# Side-chain changes in a minibinder against a phage transglycosylase SLT domain

The site considered here asks a small helical protein to satisfy two kinds of chemistry at once. Leucines on the target's first helix and a patch of valine and phenylalanine offer nonpolar surface, while nearby loops present charges, hydroxyls and backbone groups that need partners if they are buried. The target is a transglycosylase SLT domain-containing protein from an uncultured Caudovirales phage, possibly just one domain of it, and the binder has 65 residues. All structures and binding effects described here are computed, not measured.

Target sequence: MLEKLLLLLAPTYVEQEKKVEITAVRQYVREQYSATQWKCIDELWQRESSWRTRNKPWRARNESSGAYGIPQALPASKMVSHGVDFTTNPITQVRWGMDYITKRYNTPCEALAFHNRKGWY

Starting binder sequence: MPLTDEELAALGAEYADAESYREMLEVIRRHARDLPRAAETEDGRELLYIMVEDLAYQREREAAQ

Co-folded model of the target and the binder:
């Protein structure tokens, strides 16, 4: 099964990066929140992914769990609800992450508090 | 003919709802006819690659239980 899927992908796979600056992504998120809540989501995602890695921007992967991207979605495919380009588009990733935080924790500071207690969110 | 964004999103959503390695494989199996069409676009190839990685991680998590 997996071998067939990998063979299907191998000749056509091209890894690409969306050219979006980290400052633009962080500013987009900051504009959605009060200063207090912004500080909380910034701290949370600094801990989760550092927002962007040098070698694979927007593709941060936790090697033990498989959590993916800026918000560390698990599994990564959950982000597809916010766009099929979630794998490479940081705006799609943060839009999903903000919705996830709202639905599960109501606010970023509550999500950060949970993360401080449990080590995950 | 490539899958549309809506068809790709539907495939990904069904896969994301799977709660086990076996369920993830079943979703891939049910959509096997459409996988070549999904691979015709960059977004589709990226989604499929993520699904393969998610499947591998799920297998490892279950093996550790």
């Amino acid at each position: 099964m997996l071998e067939k899927l990998l063979l299907l992908l191998a000749p056509t796979y091209v890894e690409q990066e969306k050219k979006v600056e980290i400052t633009a992504v962080r500013q987009y998120v900051r504009e959605q929140y009060s200063a207090t809540q912004w500080k909380c989501i910034d701290e949370l995602w600094q801990r989760e992914s550092s927002w962007r890695t040098r070698n694979k921007p927007w593709r941060a992967r936790n090697e033990s769990s498989g959590a993916y991207g800026i918000p560390q979605a698990l599994p990564a495919s959950k982000m597809v609800s916010h766009g099929v380009d979630f794998t490479t588009n940081p705006i799609t990733q943060v839009r999903w992450g903000m919705d996830y935080i709202t639905k599960r924790y109501n606010t970023p500071c509550e999500a950060l508090a949970f993360h401080n207690r449990k080590g995950w969110y | 003919m490539p899958l549309t964004d809506e068809e790709l999103a539907a495939l990904g959503a069904e896969y994301a709802d799977a709660e086990s390695y076996r369920e993830m494989l079943e979703v891939i199996r049910r959509h096997a006819r459409d996988l070549p069409r999904a691979a015709e676009t960059e977004d589709g190839r990226e989604l499929l690659y993520i699904m393969v990685e998610d499947l591998a991680y799920q297998r490892e998590r279950e093996a550790a239980q």

Each mutant is made from the best design so far and compared with it.

## 1. Glutamine in place of Gly12

With glutamine in place of Gly12, in the binder's first helix, binding is predicted to be much weaker. The glycine lies just within reach of target Ser77 and Val80, and the mutant cannot be placed on the target with confidence. Glycine lets surfaces approach closely, so there may be no room for a long side chain. The starting design is kept.

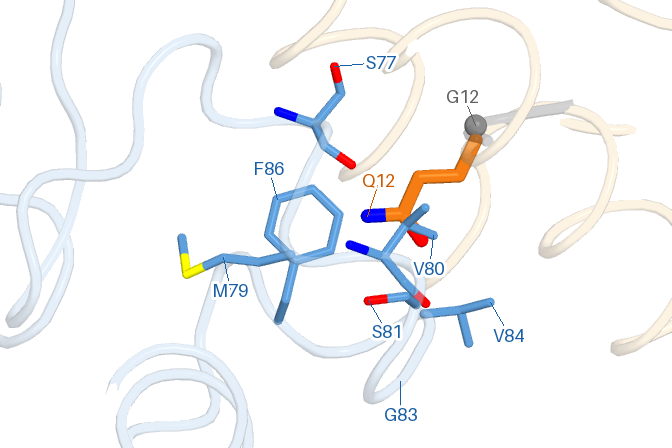
Glutamine in place of Gly12, laid onto the earlier pose near target Ser77 and Val80, with the old residue gray, the new one orange and target residues blue. Dashes in these pictures mark polar contacts in a single prediction; some don't hold up in repeat predictions, and the text doesn't count them.

## 2. Proline in place of Asp54

Proline in place of Asp54, in the third helix, gives a mutant predicted to bind far more weakly. The aspartate forms a salt bridge with target Arg61, rests against Pro75 and Ala76, and hydrogen-bonds to the Ser77 side chain and the backbone of Ala76 and Ser77. The mutant has no reliable pose. Proline cannot supply those polar bonds and tends to distort helices, and either could explain the result.

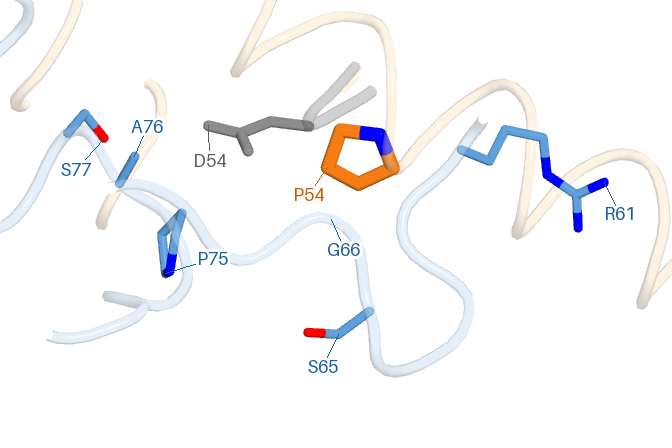
Proline in place of Asp54, with target Arg61, Pro75, Ala76 and Ser77.

## 3. Tyrosine in place of Leu55

The mutant with tyrosine in place of Leu55, also in the third helix, is predicted to bind more tightly. Leucine only grazes target Leu2, whereas the larger ring packs against it, plausibly covering more nonpolar surface. Elsewhere, binder Glu46 gains a hydrogen bond to target Tyr13, and binder Leu25 loses contact with target Met1. This becomes the best design so far.

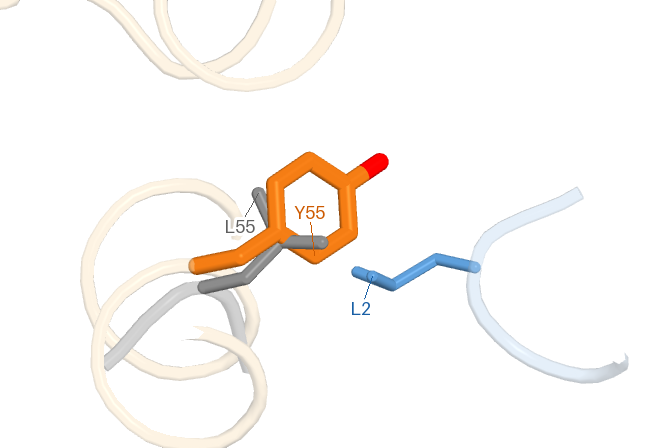
Tyrosine in place of Leu55, beside target Leu2.

## 4. Phenylalanine in place of Leu8

Phenylalanine in place of the binder's Leu8, in its first helix, is predicted to weaken binding greatly. The leucine makes marginal contact with target Val84, and no dependable complex emerges for the mutant. Both side chains are nonpolar, so shape is the likelier problem: a rigid ring may not fit against the target or the binder's own helices.

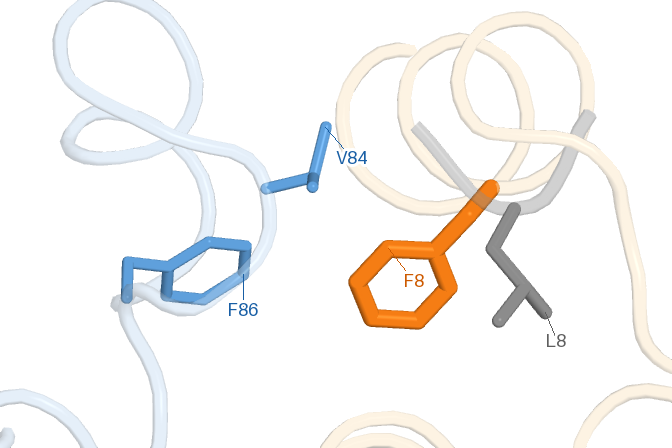
Phenylalanine in place of Leu8, with target Val84 and Phe86.

## 5. Valine in place of Ala13 and histidine in place of Asp43

With valine in place of Ala13 in the first helix and histidine in place of Asp43 in the third, the binder is predicted to bind much more tightly. Ala13 only brushes target Val80, while Val13 packs against Ser81. His43 lies against target Val84 and Asp85, as the aspartate does, and binder Glu46 gains a hydrogen bond to target Thr87.

Valine may fill a small gap, and histidine may relieve repulsion between two neighboring carboxylates. Neither is tested alone, so the credit cannot be divided. Both changes are carried forward.

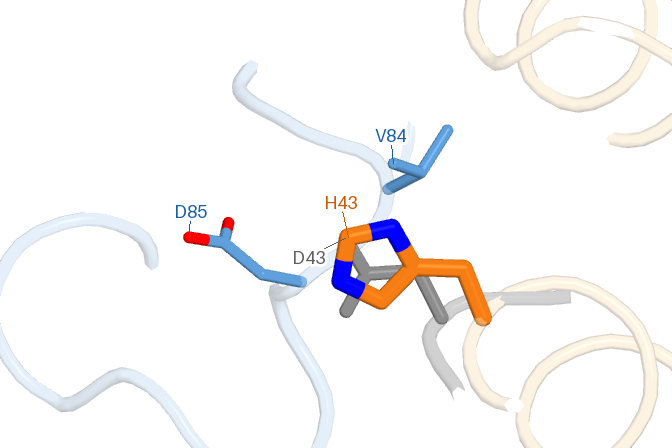
Histidine in place of Asp43, with target Val84 and Asp85.

## 6. Asparagine in place of Asp5

Much weaker binding is predicted for asparagine in place of Asp5, near the start of the first helix. Both residues pack against target Val84, so the contacts do not explain the loss. The negative charge may matter, perhaps by stabilizing the helix's amino end. Asp5 stays.

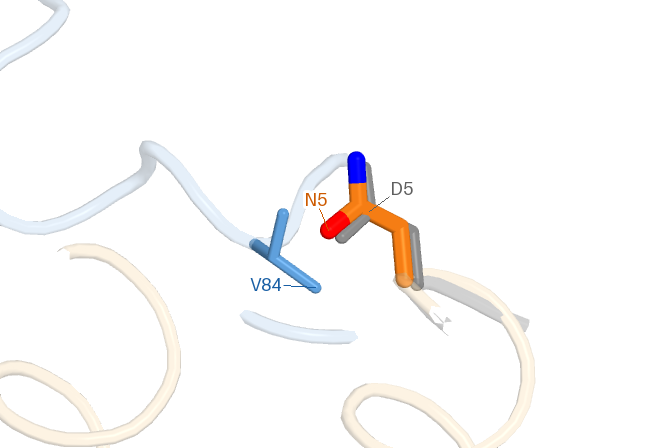
Asparagine in place of Asp5, beside target Val84.

## 7. Glutamate in place of Tyr49

Glutamate in place of Tyr49, in the third helix, leaves predicted binding about the same. The tyrosine lies against target Leu9 and Tyr13, while glutamate finds no lasting partner. Binder Glu42 also loses its hydrogen bond to the target Gln16 backbone, and binder Val52 its contact with target Leu6. These contacts appear dispensable in this mutant, but with no gain, Tyr49 is retained.

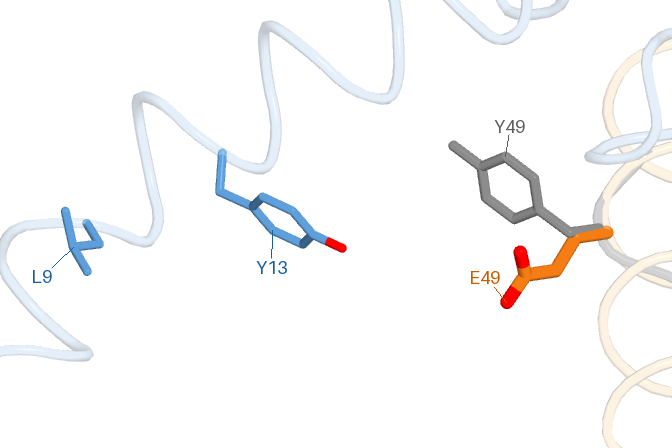
Glutamate in place of Tyr49, with target Leu9 and Tyr13.

## 8. Lysine in place of Arg45

The binder with lysine in place of Arg45, in the third helix, is predicted to bind far more weakly. Arginine packs against target Leu9 and Thr12, whereas the lysine mutant's position on the target is uncertain. Since the charge is preserved, arginine's reach or its broad, flat guanidinium group may be what counts.

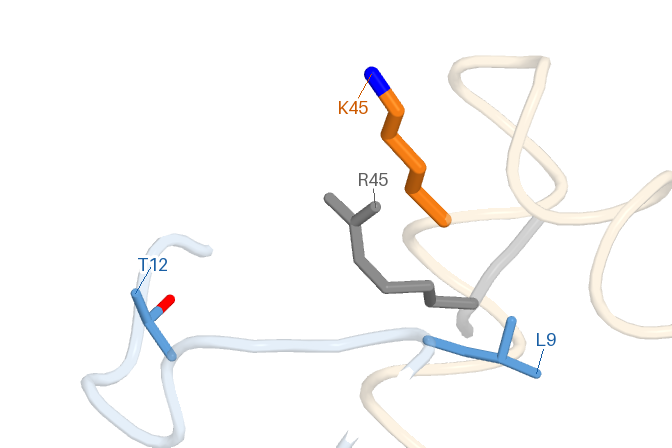
Lysine in place of Arg45, with target Leu9 and Thr12.

## 9. Tryptophan in place of Ala16

Predicted binding becomes much weaker with tryptophan in place of Ala16, in the first helix. The alanine sits against target Ser77 and Lys78, and hydrogen-bonds to Lys78 through its backbone. No convincing pose is found for the mutant. Where the main chain comes this close, a bulky indole probably forces the surfaces apart.

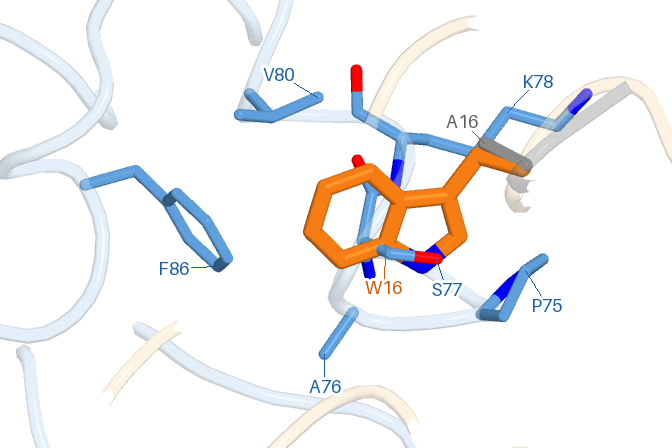
Tryptophan in place of Ala16, laid onto the earlier pose near target Ser77 and Lys78.

## 10. Leucine in place of Glu46

Leucine in place of Glu46, in the third helix, is predicted to make the binder hold far more weakly. Glutamate packs against target Tyr13, hydrogen-bonds to Tyr13 and Thr87, and forms a salt bridge with target Arg59. Leucine still touches Tyr13 and Thr87, along with Glu15, but its side chain can make none of the polar bonds. Packing alone seems a poor substitute among these polar groups.

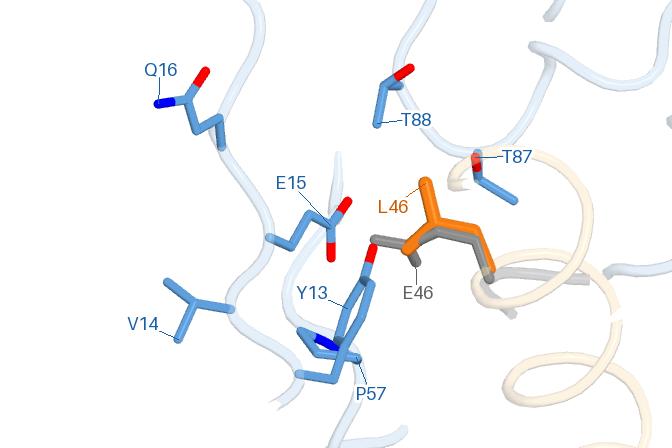
Leucine in place of Glu46, with target Tyr13, Glu15 and Thr87.

## 11. Valine in place of Leu48

With valine in place of Leu48, in the third helix, the mutant is predicted to bind more weakly. Leucine spans target Leu5 and Leu9, but the shorter valine reaches only Leu9. Binder Tyr15 gains contact with target Ser77, while binder Val13 loses target Ser81. Poorer coverage of the leucine pair is a plausible cause, and Leu48 stays.

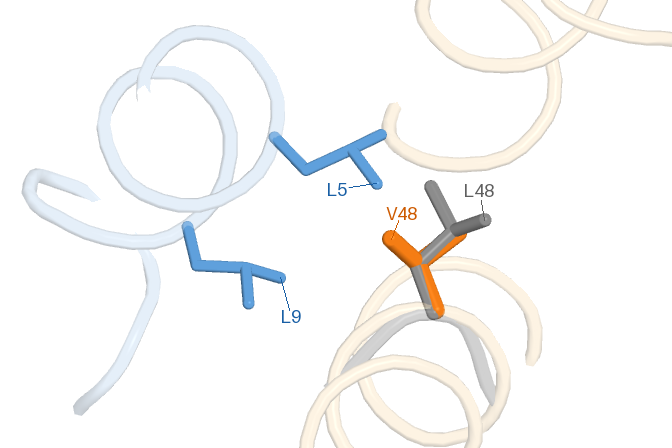
Valine in place of Leu48, with target Leu5 and Leu9.

## 12. Methionine in place of Leu48

Methionine in place of Leu48 is also predicted to bind more weakly. It keeps target Leu5 but trades Leu9 for target Leu8. In addition, binder Glu42 loses its bond to the target Gln16 backbone, and binder Tyr49 separates from target Tyr13. Taken with the valine result, this suggests that the position needs leucine's shape as well as a nonpolar side chain.

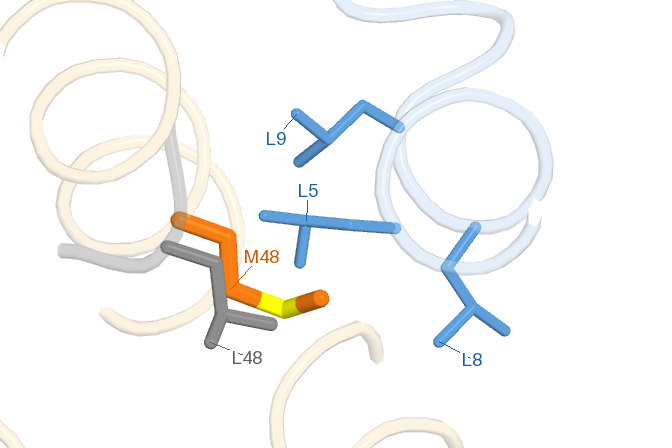
Methionine in place of Leu48, with target Leu5, Leu8 and Leu9.

## 13. Proline in place of Tyr55

For proline in place of Tyr55, the prediction is far weaker binding. The ring that covers target Leu2 is gone, and the complex can no longer be modelled with confidence. Like the original leucine, proline lacks tyrosine's reach, and it probably also disrupts the third helix, which carries much of the interface.

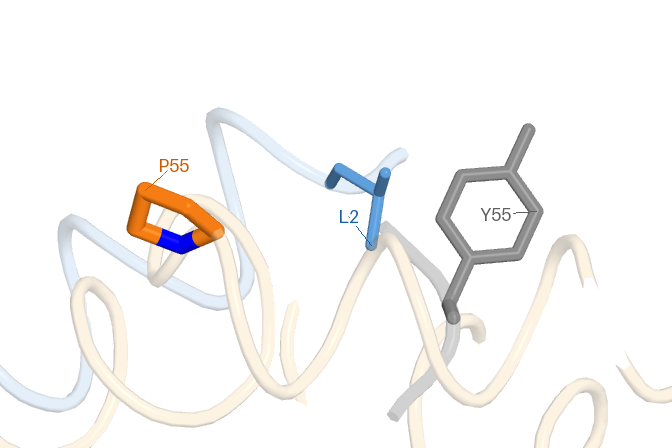
Proline in place of Tyr55, laid onto the earlier pose beside target Leu2.

## 14. Glutamate in place of Asp5 and leucine in place of Tyr55

Together, glutamate in place of Asp5 and leucine in place of Tyr55 are predicted to make binding much weaker. Glu5 only skims target Val84, against which aspartate packs, and Leu55 lacks tyrosine's steady contact with target Leu2. Binder Glu42 also loses its hydrogen bond to the target Gln16 backbone. The reversion to leucine probably contributes, given mutant 3, but glutamate's share is unknown.

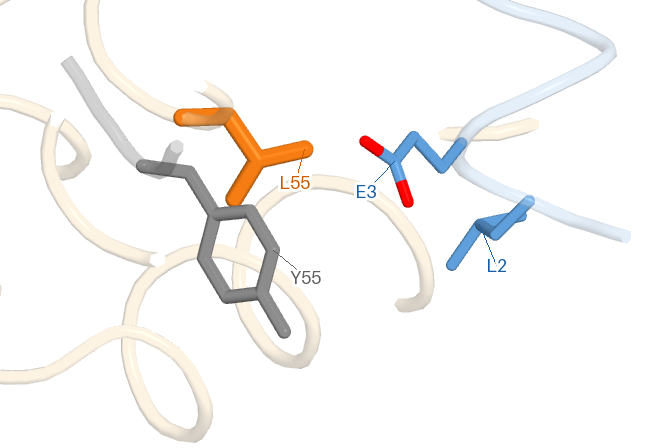
Leucine in place of Tyr55, with target Leu2 and Glu3.

## 15. Alanine in place of Arg29 and leucine in place of Glu42

The mutant with alanine in place of Arg29 in the second helix and leucine in place of Glu42 in the third is predicted to bind much more weakly. Beforehand, Arg29 lightly touches target Met1, and Glu42 packs against target Gln16 and hydrogen-bonds to its backbone. Afterward there is no trustworthy pose. Neither change can be singled out, and since mutant 7 loses the same hydrogen bond without a predicted penalty, that bond alone is an unlikely explanation.

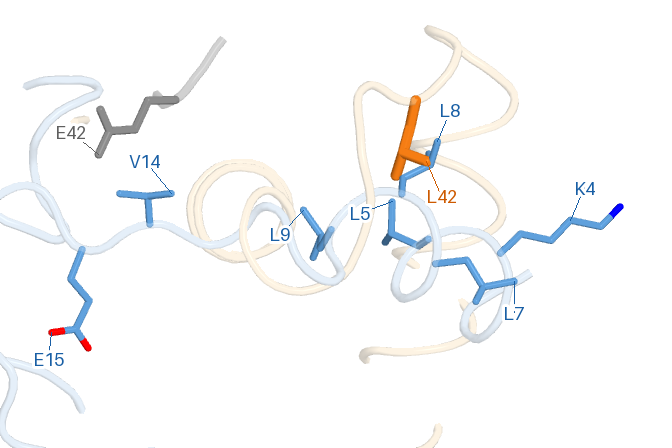
Leucine in place of Glu42, laid onto the earlier pose with target Leu8, Leu9, Val14 and Glu15.

## 16. Isoleucine in place of Ala9

Isoleucine in place of Ala9, in the first helix, is predicted to bind more tightly. Alanine scarcely reaches target Val80 and Val84, while isoleucine packs against both. Binder Leu8 now also packs against Val84, and binder Leu47 against Val80. The branched side chain seems to complete a nonpolar cluster, and the change is kept.

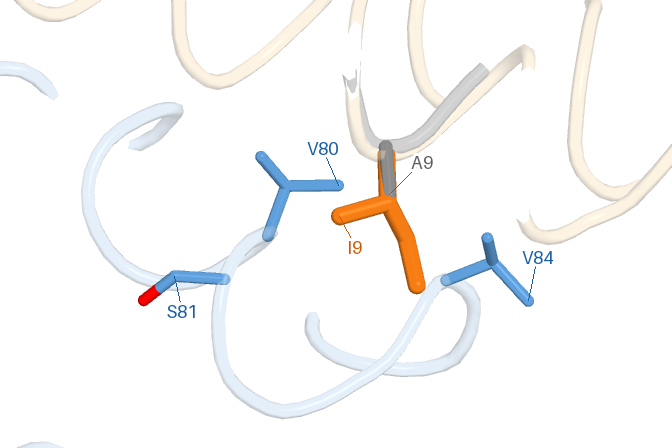
Isoleucine in place of Ala9, with target Val80, Ser81 and Val84.

## What this target wants from a binder

The best design overall is mutant 16, which carries Ile9, Val13, His43 and Tyr55. It has a confidently modelled interface and is predicted to bind much more tightly than the starting design.

Final binder sequence: MPLTDEELIALGVEYADAESYREMLEVIRRHARDLPRAAETEHGRELLYIMVEDYAYQREREAAQ

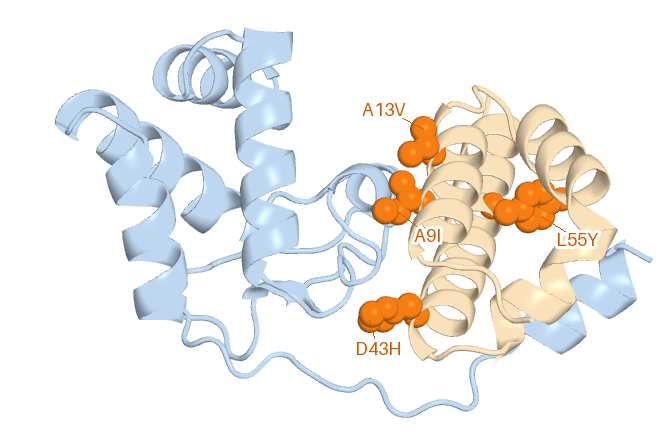
The final complex, with the target pale blue, the binder pale orange and the side chains that differ from the start shown as orange spheres.

The predictions favor well-fitted aliphatic side chains on the nonpolar patches. Binder Leu8, Ile9 and Leu47 gather around target Val80 and Val84, while Leu48 and Val52 meet the leucines of the target's first helix. Val13 and His43 are favored as a pair. Tyrosine is preferred at binder position 55, although its contact with target Leu2 is not evident in the final model.

At the polar features, the predictions favor keeping binder Asp54 against target Ala76 and Ser77, and binder Glu46 bonded to target Thr87. Binder Ile50, Glu53, Tyr57 and Arg61 also contact the target but are untested. Tyr49, despite its earlier contacts, tolerates glutamate.

The predictions disfavor bulk at binder Gly12 and Ala16, phenylalanine at position 8, proline at 54 or 55, and leucine at 46. Even conservative changes at Asp5, Arg45 and Leu48 are predicted to weaken binding, so chemical similarity alone is an unreliable guide on this surface.